# Designing a minibinder for a threonine/serine exporter family protein

The target is a threonine/serine exporter family protein from Enterocloster aldenensis.

Target sequence: MEVSRYLDLFVDIGQAMLEAGAGIHRVEDTIYRLCGAYGLGRADIFAIRSLILVTIREDTGKSYTDSRRIYGIGTNMARLEELNALSRYICRERPEAAEIDSEKGRMRGEEDEGKI

Starting binder: MSKSKKKSKRSKRLAKALSNFMEALAEEMKGGGDDDRLERAAARLAKEIEKVDESVISLVFPVIRAFAESQ

Predicted starting complex, target first:
Amino acid sequence: MEVSRYLDLFVDIGQAMLEAGAGIHRVEDTIYRLCGAYGLGRADIFAIRSLILVTIREDTGKSYTDSRRIYGIGTNMARLEELNALSRYICRERPEAAEIDSEKGRMRGEEDEGKI
Amino acid sequence: MSKSKKKSKRSKRLAKALSNFMEALAEEMKGGGDDDRLERAAARLAKEIEKVDESVISLVFPVIRAFAESQ
Repeated sequence: MEVSRYLDLFVDIGQAMLEAGAGIHRVEDTIYRLCGAYGLGRADIFAIRSLILVTIREDTGKSYTDSRRIYGIGTNMARLEELNALSRYICRERPEAAEIDSEKGRMRGEEDEGKI
Repeated sequence: MSKSKKKSKRSKRLAKALSNFMEALAEEMKGGGDDDRLERAAARLAKEIEKVDESVISLVFPVIRAFAESQ
């Protein structure tokens, strides 16, 4: 339960980064580091511009896999900087999932509110 | 069904899911295709990955990456 919740949140961050124009390697590396910071298990990440596929293998032998289809990639440097800063904060402070969820909701709200 | 037969059956399903995924991936990388095919194939592959042990899982991602690089 908790592993798959964190995996979902981290893939959401990777997806947002890719949509904002991050390179594939950076997206894979970010998800890898987030998973590592929380000790979720061994992570394997495969990303292309249209798909992210991730599996986590716990020491118990149980695994969790998530896939995410990506439809649109733009260029949004401000958002990419926000996402990079968020990922560094998460790796450093390791907040609970609820806080990560709240921060993602706030970022989506700010994006929508920025429309005129 | 014995442990050996269960592992053989799961290995066969994984191999089929992987093959289908790689076909969908090849179409996607050519710029073609059905937006939903890759998504469906990835979801099926993800489900089968969760059913096999780590020794099998450790082979899947290198195969996918090597295949993608060959396209």

Every structure and binding verdict here comes from computation, not experiment.

## Round 1

We begin with two binder mutations, Ile64 to Trp and Ala68 to Asp. Both original residues, on helix 3, rest against the target's Phe46.

The predicted effect is strongly negative, and no reliable pose emerges. Extra bulk or a charge beside that ring could be responsible.

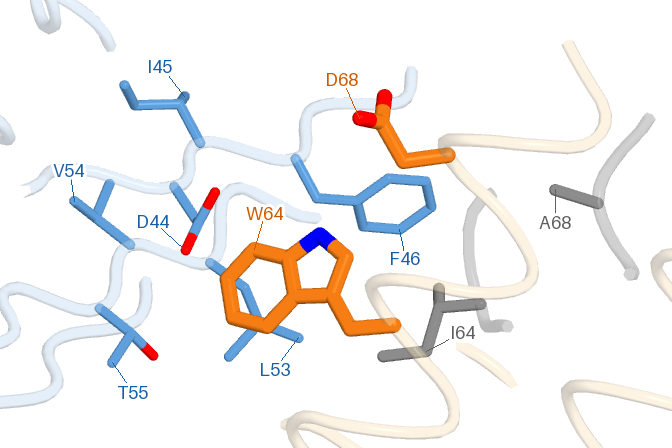
Ile64 to Trp and Ala68 to Asp near target Phe46, with old side chains gray, new ones orange and target residues blue. In every panel, a dashed line is a polar contact in that particular model; the text goes by what most predictions agree on, which may be fewer bonds.

## Round 2

On helix 1, the binder's Phe21 lies against target Leu51. We try Phe21 to Trp.

This ranks far below the baseline, our best design so far. The model cannot place it convincingly; perhaps the larger ring doesn't fit.

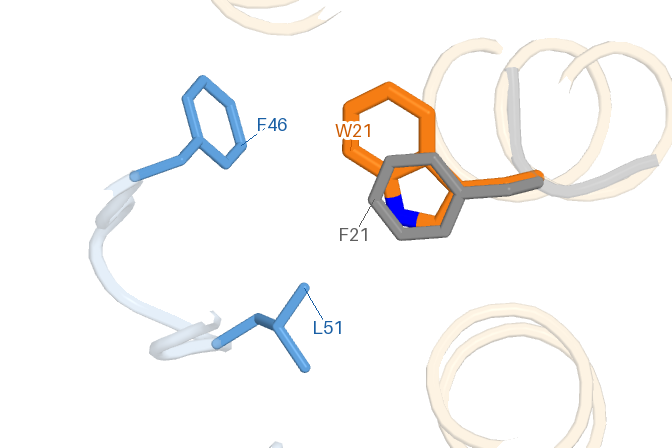
Phe21 to Trp, overlaid on the baseline pose, with target Phe46 and Leu51.

## Round 3

Now take Ile64 to Ala alone, shrinking a side chain that touches target Phe46.

By the model, it is much less likely to bind. Its pose is uncertain, but Phe46 plausibly needs the nonpolar cover that isoleucine supplies.

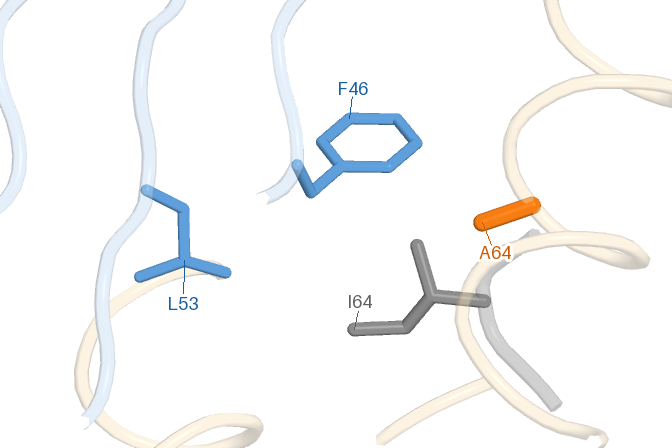
Ile64 to Ala beside target Phe46 and Leu53.

## Round 4

Next comes Phe61 to Asn. This helix 3 ring spreads across target strand residues Asp44, Ile45, Phe46, Leu53 and Thr55.

We expect a much weaker binder, with no dependable pose. A short amide probably cannot cover so broad a patch.

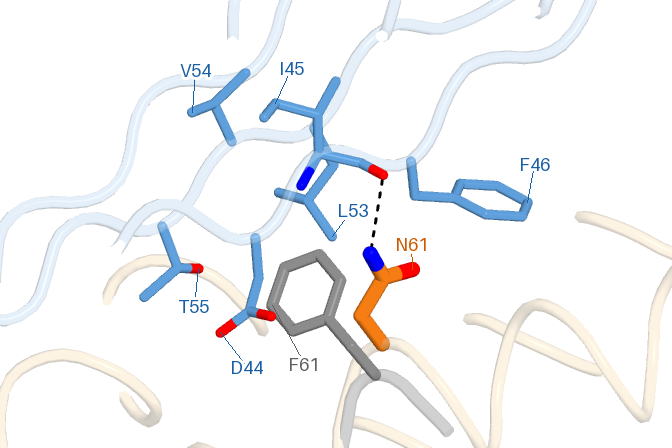
Phe61 to Asn near target Asp44, Phe46 and Thr55.

## Round 5

In a binder loop, Asp35 just grazes target Arg69. The mutation is Asp35 to Trp.

The ranking is essentially unchanged, so we keep the baseline. Tryptophan settles against target Ser50 and Arg69, while the salt bridge to Arg69 passes from binder Glu28 to Glu39. Binder Glu28 and Leu38 lose packing, so gains and losses may cancel.

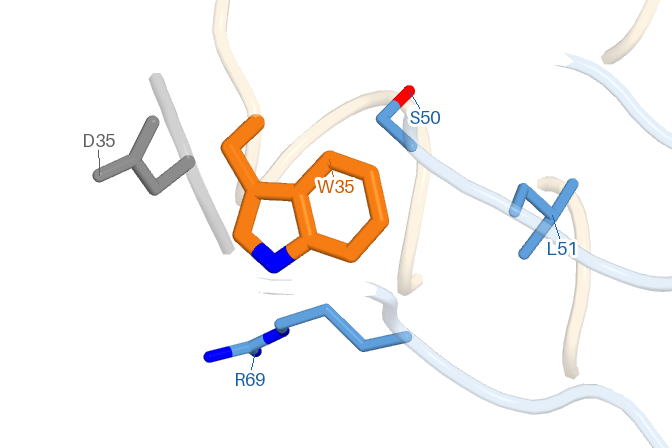
Asp35 to Trp with target Ser50, Leu51 and Arg69.

## Round 6

Here we pair Phe21 to Val with Phe61 to Lys. The rings being replaced touch target Leu51 and the patch around target Phe46, respectively.

The pair ranks much lower and yields no trustworthy complex. Losing either aromatic contact might be enough.

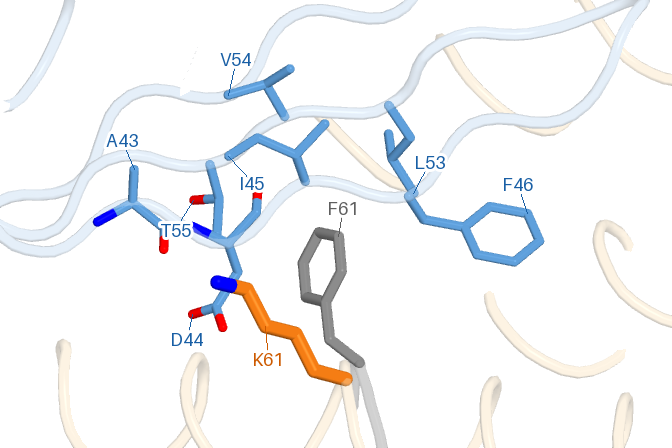
Phe61 to Lys, overlaid on the baseline pose, near target Asp44, Phe46 and Leu53.

## Round 7

Consider Leu25 to Lys with Glu50 to Met. Leu25, on helix 1, contacts target Phe46. Glu50, on helix 2, meets target Tyr64 and Thr65, hydrogen bonding to the threonine's backbone.

The predicted effect is sharply negative, with the pose unresolved. Putting charge against a ring and removing a hydrogen-bonding group are both plausible causes.

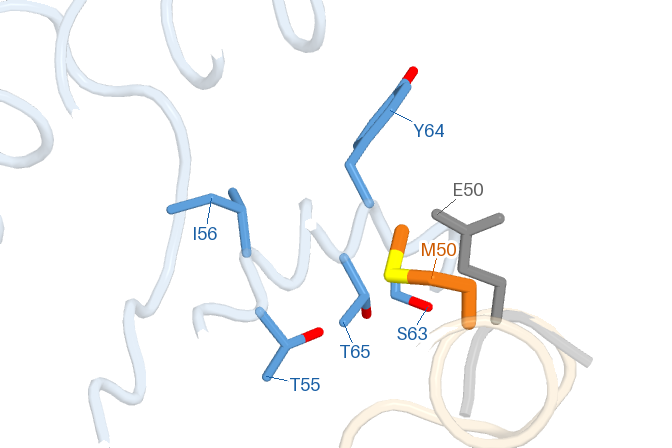
Glu50 to Met, overlaid on the baseline pose, near target Tyr64 and Thr65.

## Round 8

Ile49 to Val trims a helix 2 residue that only brushes target Thr55, Ser63 and Thr65.

The model rates this less likely to bind. Valine still skims both threonines but misses Ser63, a small difference that hardly explains the drop.

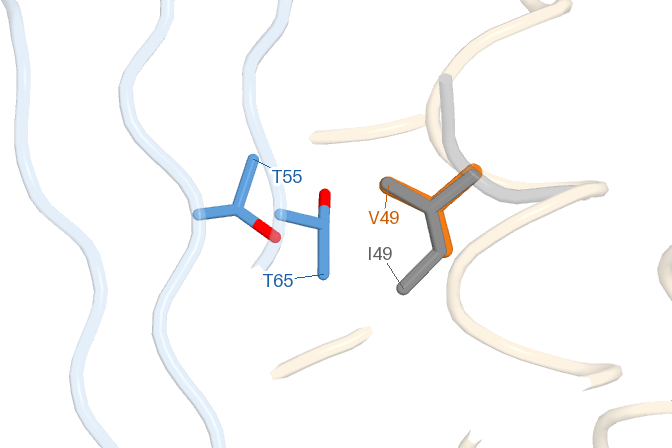
Ile49 to Val beside target Thr55 and Thr65.

## Round 9

We return to the ring over the target's Phe46 patch, with Phe61 to Ser.

A far weaker binder is expected, and no clear pose appears. Like asparagine, serine presumably leaves that surface uncovered.

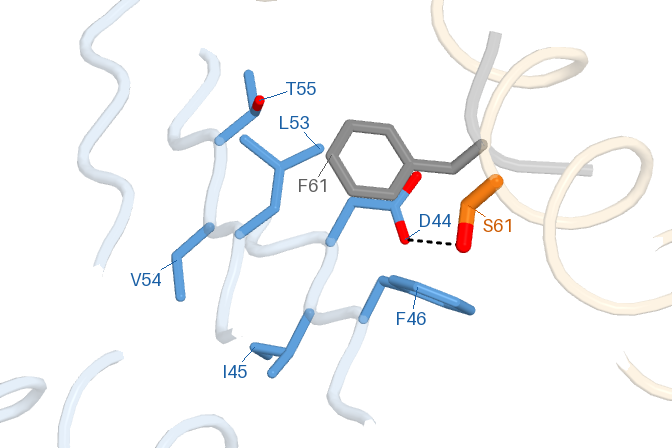
Phe61 to Ser near target Ile45, Phe46 and Leu53.

## Round 10

At the same position, whose contacts include target Thr55, we try Phe61 to Tyr.

It ranks far higher and becomes the baseline. Tyrosine keeps the ring's packing and adds hydrogen bonds to Thr55's backbone and side chain. The gain likely comes from a hydroxyl finding polar partners beside a well-covered nonpolar patch.

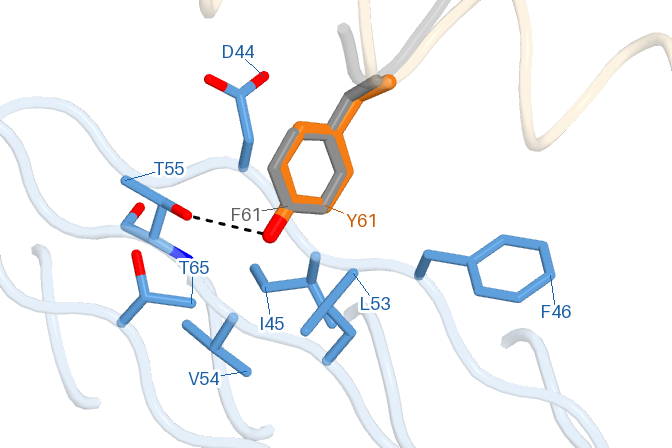
Phe61 to Tyr with target Phe46, Leu53 and Thr55.

## Round 11

With Tyr61 in place, we combine Glu39 to Met and Ile49 to Ala on helix 2. Glu39 leans on target Arg69 and hydrogen bonds to target Tyr71; Ile49 makes glancing contacts.

The predicted effect is heavily negative. Methionine shifts to target Ser67 and Arg68, and alanine has no lasting contact. Binder Ala42 also loses target Leu51, and binder Glu50 loses target Thr65, suggesting that the helix sits differently.

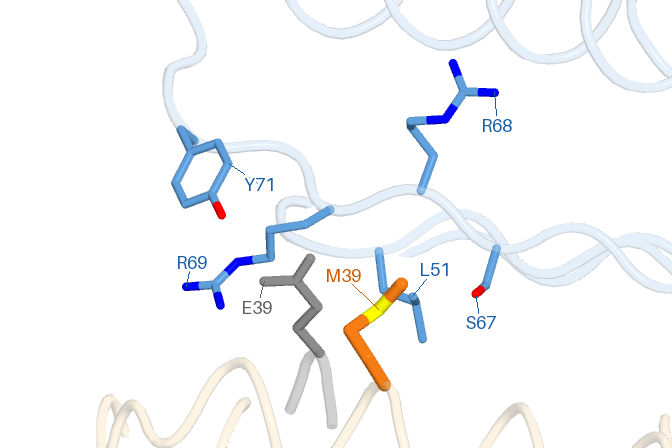
Glu39 to Met near target Ser67, Arg68, Arg69 and Tyr71.

## Round 12

Ile49 to Trp enlarges the residue skimming target Thr55, Ser63 and Thr65.

This is much less likely to bind, by the model. Tryptophan only grazes the target, and binder Glu39 loses its packing on target Arg69. Since valine also fell short, isoleucine's particular shape may help seat helix 2.

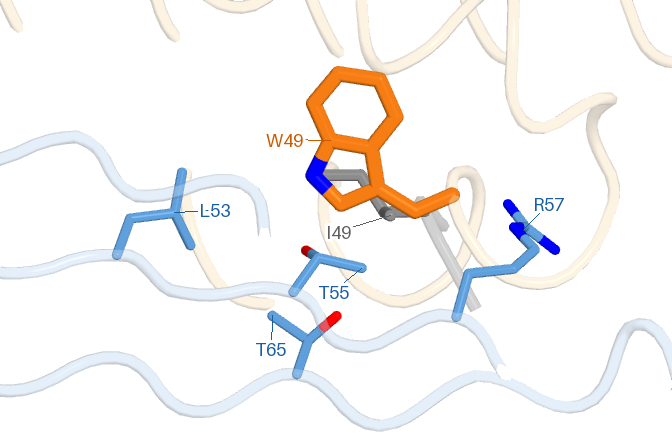
Ile49 to Trp near target Leu53, Thr55, Arg57 and Thr65.

## Round 13

The binder's Glu28, on helix 1, touches and hydrogen bonds to target Ser50 and forms a salt bridge with target Arg69. We try Glu28 to Gly.

The variant ranks lower. Glycine holds no contact, and although binder Asp36 and Glu39 now pair with Arg69, Glu39 loses its bond to target Tyr71. Lost hydrogen bonds or a floppier helix could explain it.

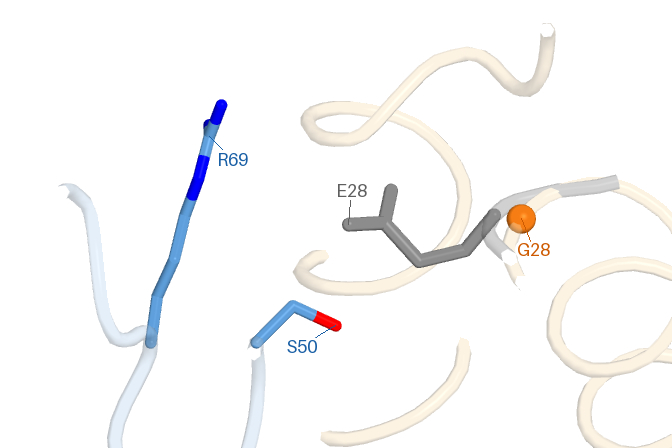
Glu28 to Gly with target Ser50 and Arg69.

## Round 14

Now we have Met22 to Ala with Glu50 to Gln. Met22, on helix 1, has no persistent target contact; Glu50 engages target Tyr64 and Thr65.

The expectation is a much weaker binder. Glutamine keeps the packing and backbone hydrogen bond, and alanine stays clear of the target, so the contacts offer no explanation.

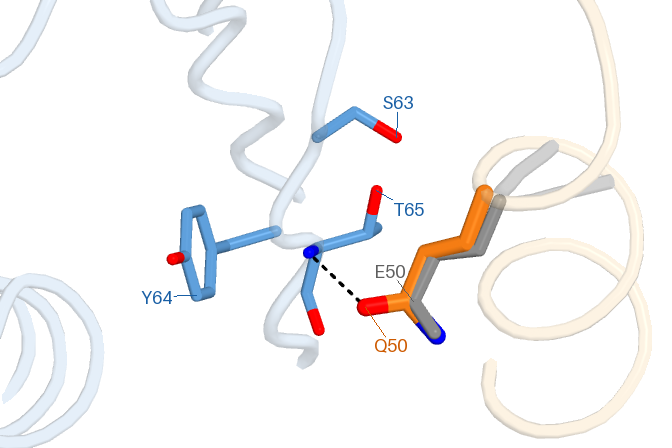
Glu50 to Gln beside target Ser63, Tyr64 and Thr65.

## Round 15

Two binder glutamates change together: Glu28 to Asn and Glu39 to Arg. Both touch target Arg69, and they hydrogen bond to target Ser50 and Tyr71, respectively.

The predicted effect is negative. Asparagine keeps the Ser50 bond and arginine lies against Arg69, but the Tyr71 bond goes, as do salt bridges from binder Glu28 to Arg69 and binder Glu54 to target Arg42. Added positive charge may suit this arginine-bearing surface poorly.

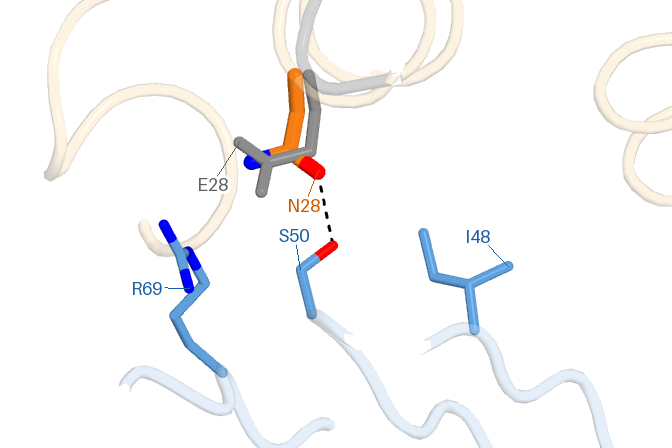
Glu28 to Asn near target Ile48, Ser50 and Arg69.

## Round 16

This round brings Leu45 to Ile, Glu50 to Tyr and Ile57 to Phe. In order, the originals brush target Leu53, engage target Tyr64 and Thr65, and rest on target Arg57.

The combination ranks far lower, without a credible pose. The new rings may crowd the interface, though we cannot single out a cause.

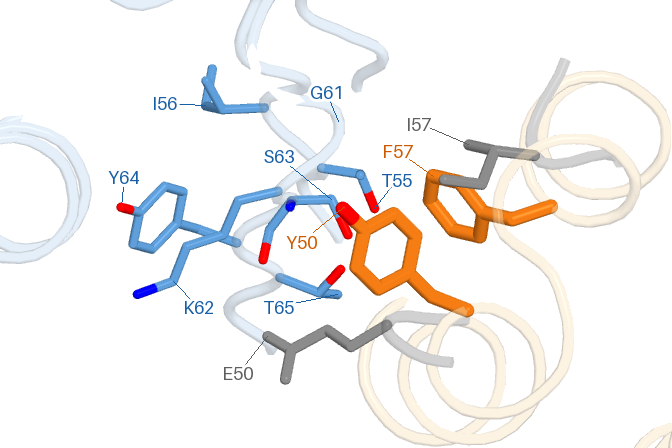
Glu50 to Tyr and Ile57 to Phe, overlaid on the baseline pose, near target Thr55, Tyr64 and Thr65.

## Round 17

Next are Met22 to Leu, Ala46 to Leu and Glu54 to Ser. Met22 has no steady target contact, Ala46 on helix 2 touches target Thr65, and Glu54 on helix 3 meets target Arg42 and Arg57.

By the model, this is more likely to bind, and we carry all three forward. Binder Leu46 reaches target Leu53, Thr65, Asp66 and Ser67, while Leu22 stays off the interface. Binder Ser54 gives up the Arg42 salt bridge but makes a backbone hydrogen bond to Arg57, and binder Glu50 gains a bond to Thr65. Leu46 plausibly fills spare room, though the credit cannot be divided.

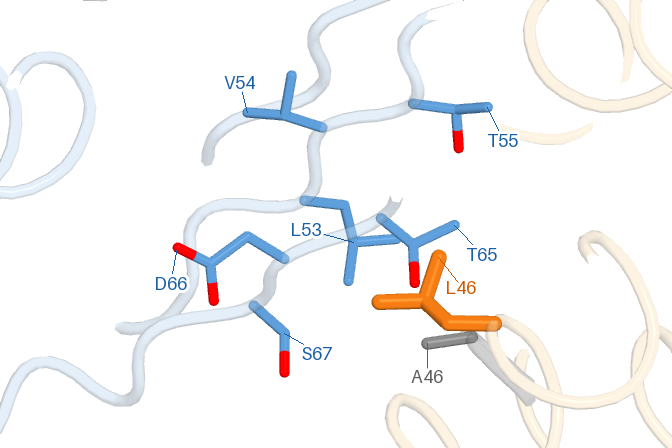
Ala46 to Leu with target Leu53, Thr65, Asp66 and Ser67.

## Round 18

We try Ser11 to Leu with Glu39 to Phe. Ser11, on helix 1, makes no regular target contact, and Glu39 lies against target Arg69.

A stronger binder is expected, so both join the baseline. Phenylalanine spans target Ser67, Arg68 and Arg69, although binder Glu28 and Ile57 lose some packing. A flat ring may suit arginine side chains, while Leu11, still off the interface, could steady its helix. Neither is tested alone.

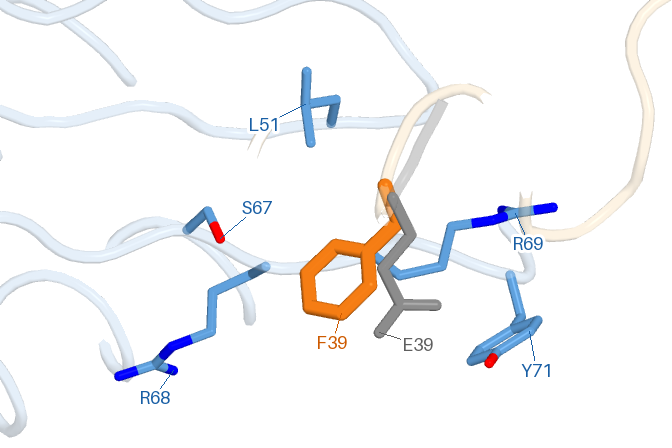
Glu39 to Phe with target Ser67, Arg68 and Arg69.

## Round 19

Take Ile49 to Val, Tyr61 to Asn and Ala68 to Glu. Ile49 skims target Thr55, Ser63 and Thr65, Tyr61 covers the target's Phe46 patch and bonds to Thr55, and Ala68 touches Phe46.

The variant ranks much lower, and the baseline stands. Valine and glutamate keep their predecessors' contacts, but asparagine touches only target Asp44, and binder Ser54 loses a hydrogen bond to target Arg57. Given round 4, the missing ring is the likeliest cause.

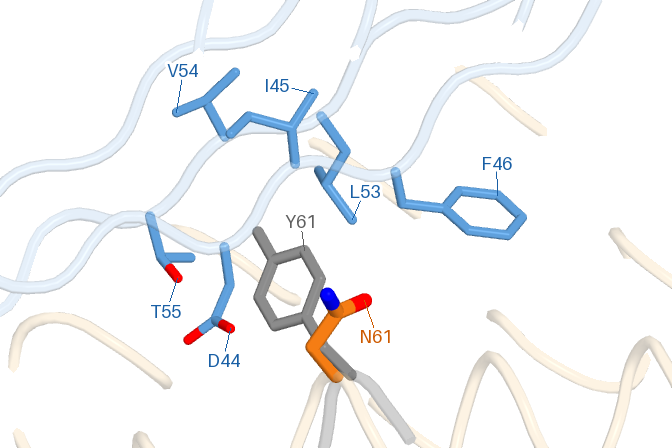
Tyr61 to Asn near target Asp44, Phe46 and Thr55.

## What the target wants

The best design comes from round 18. It ranks far above the start, with a confidently modelled interface, and carries Leu11, Leu22, Phe39, Leu46, Ser54 and Tyr61.

Final binder: MSKSKKKSKRLKRLAKALSNFLEALAEEMKGGGDDDRLFRAAARLLKEIEKVDSSVISLVYPVIRAFAESQ

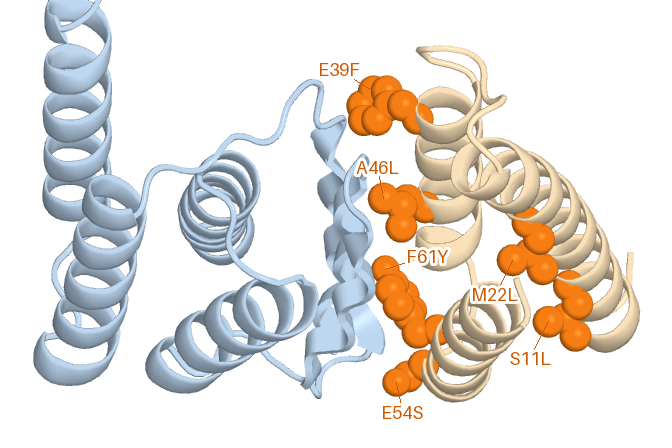
The final complex, with the target pale blue, the binder pale orange and mutated side chains as orange spheres.

The predictions favor nonpolar cover over the target's strands, with hydrogen bonds alongside. The clearest preference is tyrosine at binder position 61, spanning target Phe46 and Leu53 while bonding to Thr55. Binder Leu25, Ile64 and Ala68 also meet Phe46, and binder Phe21, Leu38 and Ala42 cover target Leu51.

On helix 2, they favor keeping Ile49 and, with less certainty, placing leucine at 46 and phenylalanine at 39. Polar contacts come from binder Glu28 to target Ser50, binder Glu50 to target Thr65, binder Ser54 to target Arg57, and binder Arg65 to target Glu28 and Ile45's backbone.

They disfavor small polar residues at binder position 61, alanine at 64, glycine at 28, and tryptophan at 21 or 49. New charges beside target Phe46 also look risky, though they appear only in combined mutations.